# Fitting an antibody to a cobalamin adenosyltransferase

A phenylalanine, the site's only aromatic residue, sits on a strand amid helices and loops of cob(I)yrinic acid a,c-diamide adenosyltransferase. The binder is an antibody Fv.

Target: MEKINLELAKKVIAGAEKEAGNIGVQMVISVMDDGGNLVATHRMDDAWLASVDIARNKAWTAVALKMPTSNLEEATVPNAELWGLNTTNQGKIVVFGGGFPLEKDGKIVGAVGVSGGAVPQDVQVAQAAVDTFNAEK

Starting design: VH: EVQLVQSGAEVKKPGSSVKVSCKASGYTFNDYIISWVRQAPGQGLEWMGEIVPISGTTYYAQKFQGRVTITADESTSTAYMELSSLRSEDTAVYYCARSDYSRGGALEYWGQGTLVTVSS VL: NFMLTQPHSVSESPGKTVTISCTRSSGSIIMNLVQWYQQRPGSAPTTVIYRNSNRPSGVPDRFSGSIDSSSNSASLTISGLKTEDEADYYCQSRDYQIVYTVFGGGTKLTVL

A model of the two together, with the target as the first chain:
Amino acid sequence: MEKINLELAKKVIAGAEKEAGNIGVQMVISVMDDGGNLVATHRMDDAWLASVDIARNKAWTAVALKMPTSNLEEATVPNAELWGLNTTNQGKIVVFGGGFPLEKDGKIVGAVGVSGGAVPQDVQVAQAAVDTFNAEK
Amino acid sequence: EVQLVQSGAEVKKPGSSVKVSCKASGYTFNDYIISWVRQAPGQGLEWMGEIVPISGTTYYAQKFQGRVTITADESTSTAYMELSSLRSEDTAVYYCARSDYSRGGALEYWGQGTLVTVSS
Amino acid sequence: NFMLTQPHSVSESPGKTVTISCTRSSGSIIMNLVQWYQQRPGSAPTTVIYRNSNRPSGVPDRFSGSIDSSSNSASLTISGLKTEDEADYYCQSRDYQIVYTVFGGGTKLTVL
């Protein structure tokens, strides 16, 4: 299968939710397909409302730029070449960690985005989503 | 003043196990990952595995799967690496290092290293 | 899994510039951030570059890092070479797909 369907997206999100529960942080987890189309989003109870948009945009950024969102931090600090990248695309581009492409057979088939805690916590939960994807794909 | 202080050098016989400790200070232990890296004499750096202390999630290099166990104890801010079924080729300096996924997996702070010598 | 390949050794004269390469065997170099470590004999490694091009506090600005997608490689460049730069240098990257850290084989820098 070269596209993420809803059944797989729900499993990926469940893996992320388990890790969020393990670390005690309420998260929003979003999964997109390879076209940047939303497949599923879960907001854990009491997760920040702002994280709905942020998690979705982390997933979008990861598929649209074909890289983890953490990779953008170095290029987008003040005085770096891409300072202001986060203002393009109507503000969709998130330039800090918590978004990962999902890959199968060397191809990006979608992405996951997580928001709700500190950036290291978001990345940890997003890594659990990636781990679940790789176990199920 | 992040510090990682490891347990002292050990001499082991083949077939036995070793458990190396790594006590962290100067930061919130559960916020960062502890990785274990070894270096055989005259050789390069070799990643063994890591632990996410807050969840207990571990990842191991395939080469060591089944022989290595990494644990963490938040109450003492200490991570442990245990390597079983030791062979002479396991003679190496074993390092712990603190890493952070949001920084690309950089190993920013290293312990002083623990020499483990396996000899018959 | 991918490998990171470095030259076994490089040498250059004081005051000159050296570049140490780190080539990724499969998958794109841009997918994972690259770190560089300096190790002197008998010592633990220390970070000289993280996240492709950032210097930790205390690392001189004559150390720089870059990546080149066309050659699928990262580079550590040391300008104004000093004798204290003589050390082993390792590149490193982390694969988030199956979660493992890869080091290059290391490069011995000699300052003649």

All structures and binding changes here come from computation, not measurement. Numbering is sequential along each chain. Binder residues are labelled heavy or light; unlabelled residues are the target's. The parent sequence is the best design so far, and only improvements replace it.

## Variant 1

Problem: Heavy Tyr101 in CDR-H3 rests against Val123, Gln124 and Gln127. Light Tyr96 in CDR-L3 contacts Pro68, Phe100 and Pro101, hydrogen-bonding to Glu103 and, through backbone, Gln127. Do heavy Tyr101 to Gln and light Tyr96 to Val make the binder stickier?

Solution: No, it is predicted to be far less sticky. No reliable pose emerges, perhaps because both rings are gone.

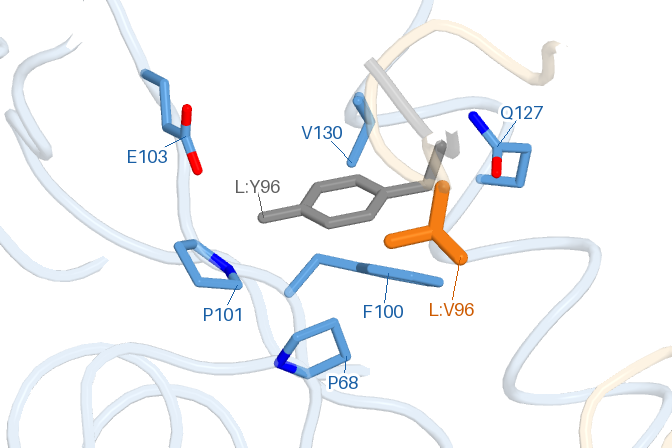
Light Tyr96 to Val overlaid on the parent pose, with the old side chain gray, the new orange, and target residues including Phe100 and Glu103 blue. Dashes in these pictures mark polar contacts in a single prediction; the text goes by what most predictions agree on, which may be fewer bonds.

## Variant 2

Problem: Heavy Ile54 in CDR-H2 leans on Ile23; heavy Ser102 grazes Ser70, Glu73, Val119, Pro120 and Val123. Say what heavy Ile54 to Tyr and heavy Ser102 to Arg do to the interaction.

Solution: They greatly loosen the modelled interaction. Placement becomes uncertain; the larger side chains may crowd the helices.

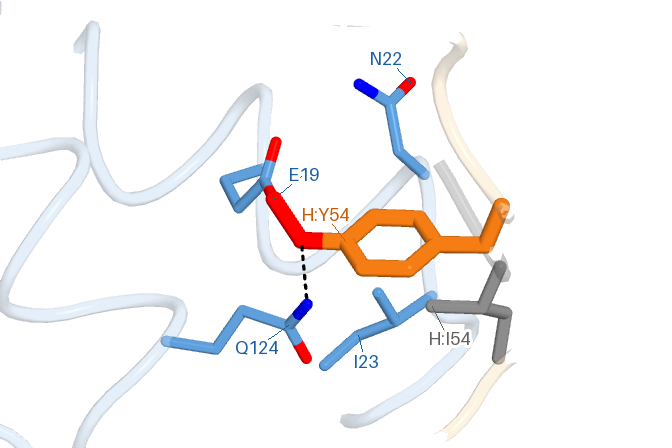
Heavy Ile54 to Tyr near Ile23 and Gln124.

## Variant 3

Problem: Heavy Gly104 has no stable contact; light Met31 in CDR-L1 skims Met67, Asn71 and nearby residues. With heavy Gly104 to Asn and light Met31 to Ile, how would the binder fare?

Solution: Likely far better, and both mutations are carried forward. Light Ile31 packs against Met67 and takes over light Ile30's backbone hydrogen bond to Asn71. Heavy Tyr101 gains Pro120, while light Arg51's packing against Glu73 and light Tyr96's bond to Gln127 lapse. Hydrophobic contact with Met67 plausibly helps, though heavy Asn104, still without steady contact, could act indirectly.

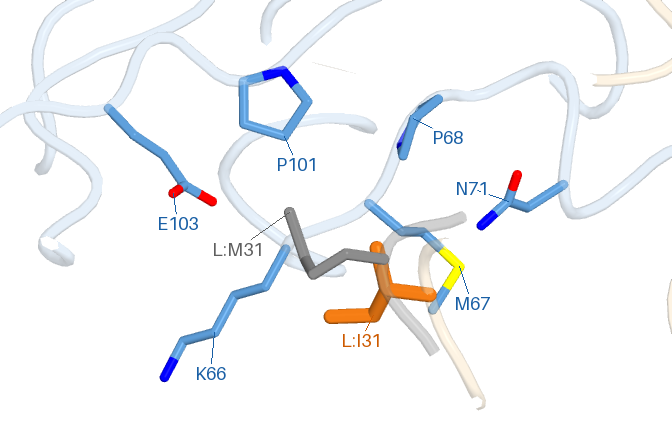
Light Met31 to Ile near Met67 and Asn71.

## Variant 4

Problem: Heavy Ser55 hydrogen-bonds to Glu19; heavy Tyr101 meets Pro120 and Gln124, hydrogen-bonding to the latter. Do heavy Ser55 to Tyr and heavy Tyr101 to Gly make a better binder?

Solution: No, a far worse one is predicted, with no dependable pose. Crowding near Glu19 or lost ring packing could be responsible.

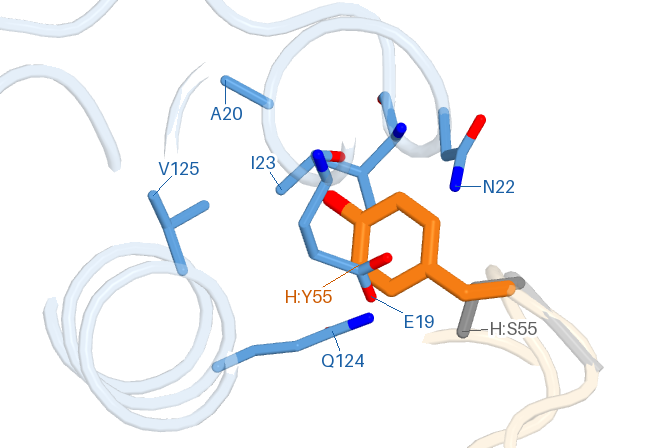
Heavy Ser55 to Tyr overlaid on the parent pose near Glu19 and Ile23.

## Variant 5

Problem: Heavy Ser55 bonds to Glu19; light Ile31 engages Met67 and Asn71. Is a variant with heavy Ser55 to Gly and light Ile31 to Leu expected to keep, gain or lose binding?

Solution: It is expected to lose binding. Leucine preserves the contacts and backbone bonds appear elsewhere, so the lost hydroxyl bond to Glu19 is the likelier cause.

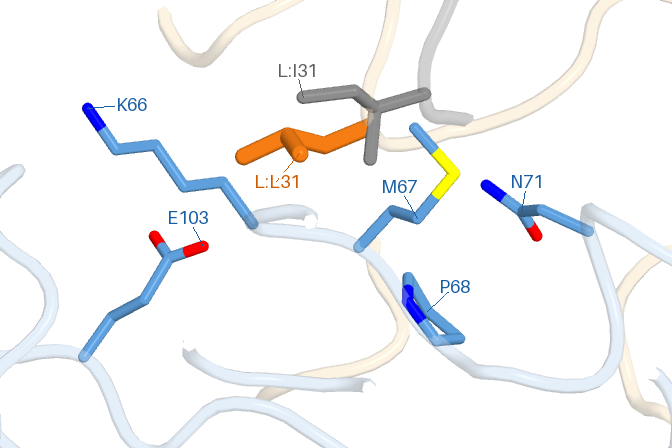
Light Ile31 to Leu near Met67 and Asn71.

## Variant 6

Problem: Heavy Ser55 bonds to Glu19; light Leu33 lies against Asn71. Do heavy Ser55 to Gly and light Leu33 to Val improve affinity?

Solution: No, predicted affinity drops. The Glu19 bond disappears again, and the shorter valine scarcely reaches Asn71. Either loss may matter.

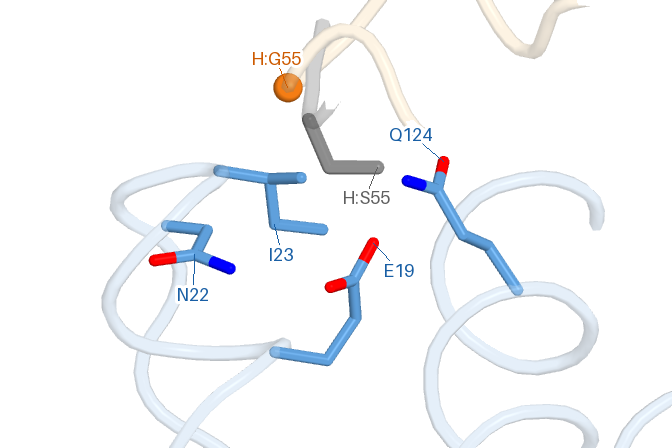
Heavy Ser55 to Gly near Glu19 and Asn22.

## Variant 7

Problem: Heavy Ser102 brushes Ser70; light Tyr96 covers Pro68 and Pro101 and bonds to Glu103. Do heavy Ser102 to Met and light Tyr96 to Ala make the binder stickier?

Solution: No, it is computed to be much less sticky, and its placement is unresolved. Aromatic rings pack well against prolines, which alanine probably cannot reach; methionine may also crowd.

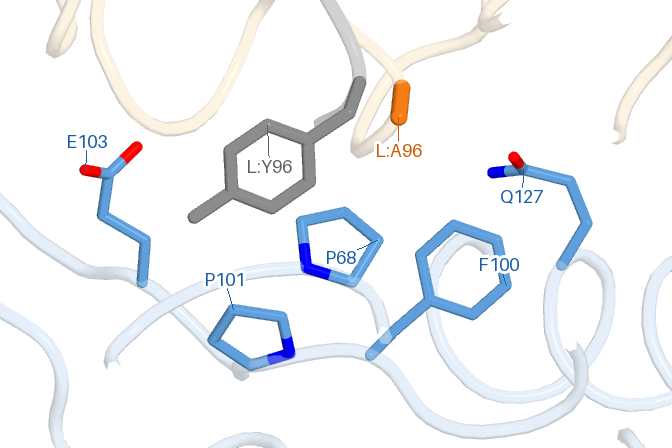
Light Tyr96 to Ala near Pro68 and Pro101.

## Variant 8

Problem: Heavy Val52 contacts Gln124; light Gln97 lies along Glu103, with a backbone bond to Asn134. Say what heavy Val52 to Ile and light Gln97 to Asn do to the interaction.

Solution: They loosen the predicted interaction. Isoleucine keeps Gln124. The shorter asparagine adds a hydrogen bond to Asn134 but leaves Glu103, apparently a poor trade.

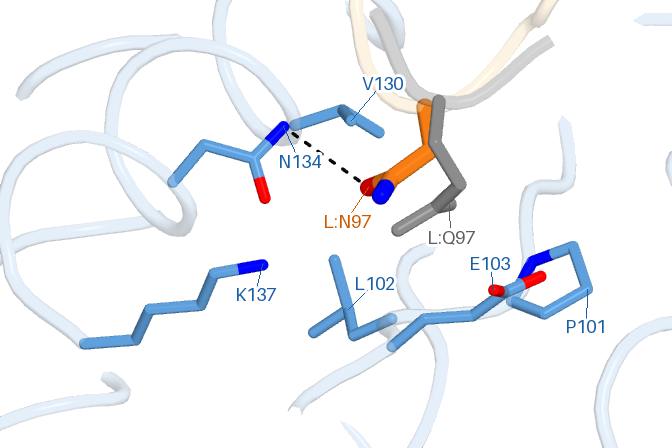
Light Gln97 to Asn near Glu103 and Asn134.

## Variant 9

Problem: Light Ile30 grazes Asn71; light Tyr96 engages Pro68, Pro101 and Glu103. With light Ile30 to Arg and light Tyr96 to Thr, how would the binder fare?

Solution: Likely worse than the parent sequence. Arginine only brushes Met67 and Asn71. Threonine has a backbone bond to Gln127, which probably cannot replace the ring's packing and the hydroxyl's reach.

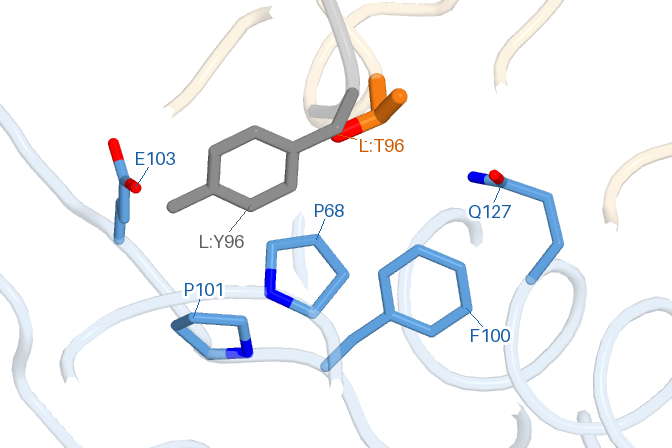
Light Tyr96 to Thr near Pro101 and Gln127.

## Variant 10

Problem: Heavy Tyr101 meets Pro120 and Gln124; light Tyr96 meets Pro68, Pro101 and Glu103. Do heavy Tyr101 to Glu and light Tyr96 to Phe make a better binder?

Solution: No, a much worse one is predicted, without a trustworthy pose. Glutamate may suit this acidic site poorly, and phenylalanine lacks the hydroxyl for Glu103.

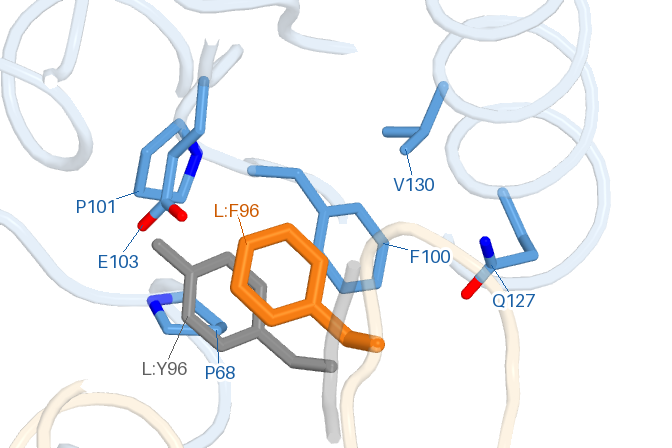
Light Tyr96 to Phe near Phe100 and Glu103.

## Variant 11

Problem: Heavy Ile54 touches Ile23; light Gln97 touches Glu103 and Asn134. Should heavy Ile54 to Leu with light Gln97 to Ser keep, gain or lose binding?

Solution: A loss is expected. Leucine adds Gln124, and heavy Arg103 gains a salt bridge to Glu74. Serine keeps the Asn134 backbone bond but abandons Glu103, again suggesting that glutamine's length matters.

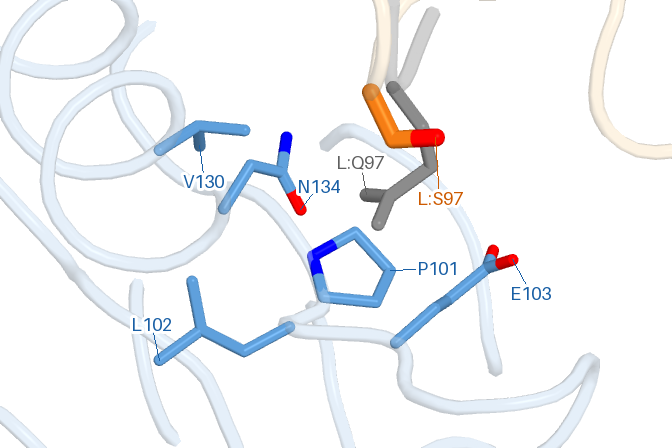
Light Gln97 to Ser near Glu103 and Asn134.

## Variant 12

Problem: Light Ile31 contacts Met67 and Asn71; light Tyr96 contacts Pro68, Pro101 and Glu103. Do light Ile31 to Val and light Tyr96 to Asp improve affinity?

Solution: No, computed affinity drops sharply, and no convincing pose remains. Aspartate may repel Glu103, while valine offers Met67 less surface.

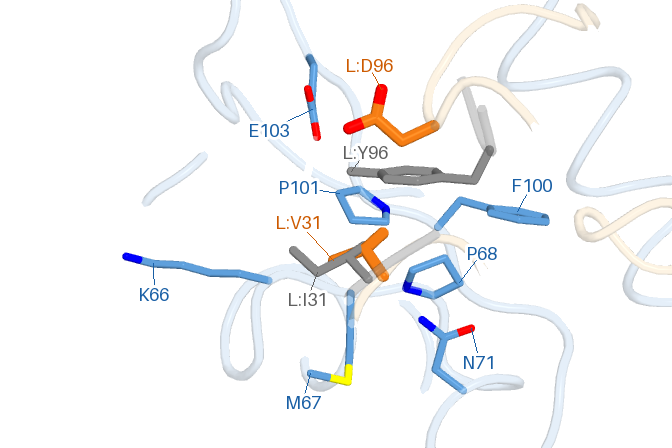
Light Tyr96 to Asp and light Ile31 to Val near Met67, Pro68 and Glu103.

## Variant 13

Problem: Heavy Ile54 rests on Ile23; light Ser53 in CDR-L2 has no lasting contact. Do heavy Ile54 to Met and light Ser53 to Thr make the binder stickier?

Solution: Yes, it is predicted to be far stickier, and both mutations join the parent sequence. Methionine spans Ile23, Pro120 and Gln121, and heavy Arg103 hydrogen-bonds to Gln124. A flexible hydrophobic chain bridging the helices probably helps, although light Thr53, still without stable contact, may contribute.

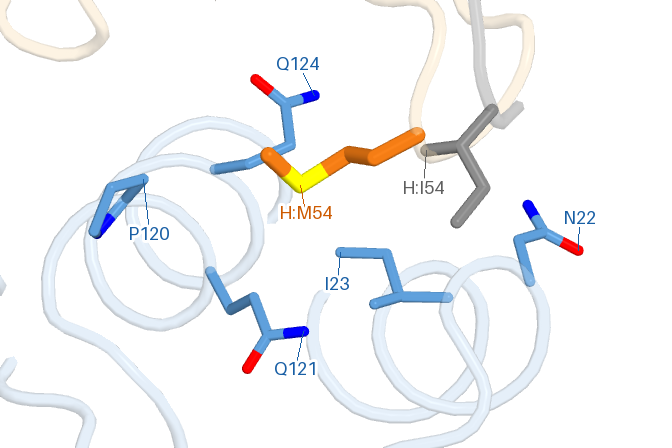
Heavy Ile54 to Met near Ile23, Pro120 and Gln121.

## Variant 14

Problem: Heavy Ser55 bonds to Glu19; light Arg51 now forms a salt bridge with Glu74. Say what heavy Ser55 to Asn and light Arg51 to Gln do to the interaction.

Solution: They greatly loosen the modelled interaction. Asparagine keeps the Glu19 bond, but neutral glutamine hardly meets Glu74, suggesting the charge matters. Also lost are heavy Thr57's bond to Glu19, light Tyr50's bond to Glu74 and heavy Met54's contact with Pro120.

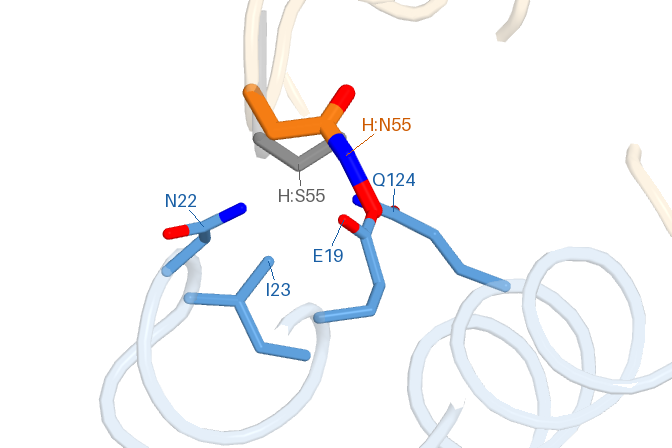
Heavy Ser55 to Asn near Glu19 and Ile23.

## Variant 15

Problem: Heavy Tyr101 rests on Pro120; light Gln97 hydrogen-bonds to Glu103's side chain and backbone, with a backbone bond to Gln127. With heavy Tyr101 to Met and light Gln97 to Leu, how would the binder fare?

Solution: Likely far worse, with no settled pose. Leucine cannot supply the amide's hydrogen bonds, and methionine may be a poor substitute for a flat ring.

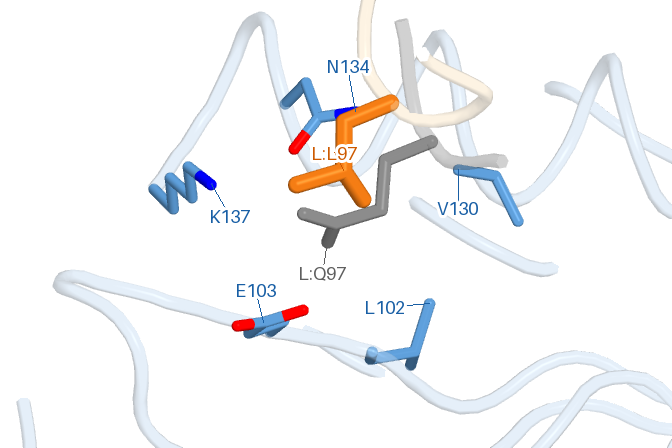
Light Gln97 to Leu overlaid on the parent pose near Glu103 and Asn134.

## Variant 16

Problem: Heavy Met54 spans Ile23, Pro120 and Gln121; light Arg51 pairs with Glu74. Do heavy Met54 to Lys and light Arg51 to Tyr make a better binder?

Solution: No, a far worse one is predicted. Lysine retains only Ile23, and tyrosine touches Glu74 without a salt bridge. Reduced packing and lost charge pairing may both count.

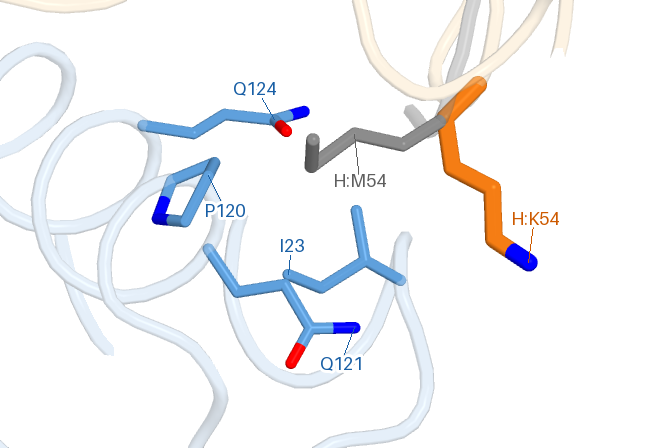
Heavy Met54 to Lys near Ile23 and Pro120.

## Variant 17

Problem: Heavy Met54 contacts Ile23, Pro120 and Gln121; heavy Tyr101 also contacts Pro120. Should heavy Met54 to Leu with heavy Tyr101 to Leu keep, gain or lose binding?

Solution: A large loss is expected. Heavy Leu54 keeps only Ile23, and heavy Leu101 merely grazes Val123. Leaving Pro120 probably outweighs the contacts gained elsewhere.

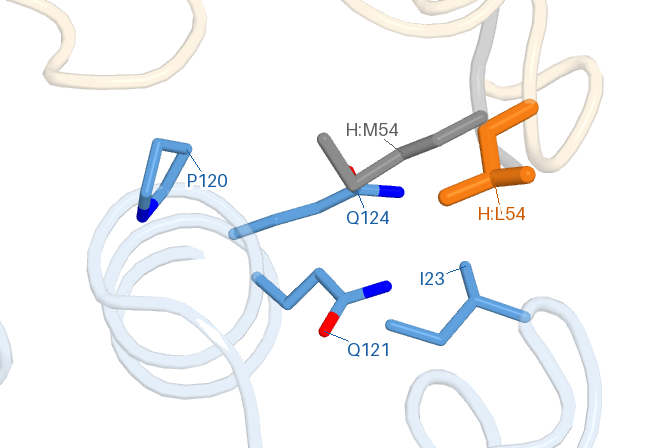
Heavy Met54 to Leu near Ile23, Pro120 and Gln121.

## What the target wants

The best design overall is variant 13, predicted to bind far better than the start. It carries heavy Ile54 to Met, heavy Gly104 to Asn, light Met31 to Ile and light Ser53 to Thr.

Final design: VH: EVQLVQSGAEVKKPGSSVKVSCKASGYTFNDYIISWVRQAPGQGLEWMGEIVPMSGTTYYAQKFQGRVTITADESTSTAYMELSSLRSEDTAVYYCARSDYSRNGALEYWGQGTLVTVSS VL: NFMLTQPHSVSESPGKTVTISCTRSSGSIIINLVQWYQQRPGSAPTTVIYRNTNRPSGVPDRFSGSIDSSSNSASLTISGLKTEDEADYYCQSRDYQIVYTVFGGGTKLTVL

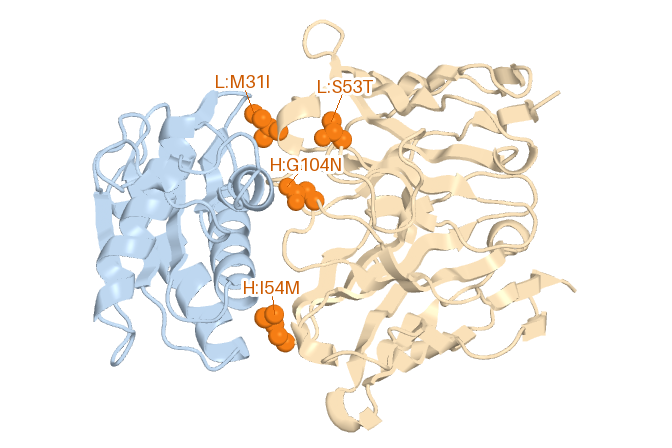
The final complex, target pale blue and binder pale orange, with side chains changed from the start as orange spheres.

Mutations come in pairs, so individual preferences are inferences. The predictions favor tyrosines against the target's prolines: heavy Tyr101 on Pro120, and light Tyr96 on Pro68 and Pro101, where it also bonds to Glu103. They favor hydrophobic reach from heavy Met54 across Ile23, Pro120 and Gln121, and from light Ile31 to Met67.

For the acidic residues, they favor hydrogen-bond donors or positive charge: heavy Ser55 at Glu19, light Gln97 at Glu103 and light Arg51 at Glu74. They disfavor replacing either tyrosine, especially with an acid, shortening light Gln97, removing heavy Ser55's hydroxyl or neutralizing light Arg51.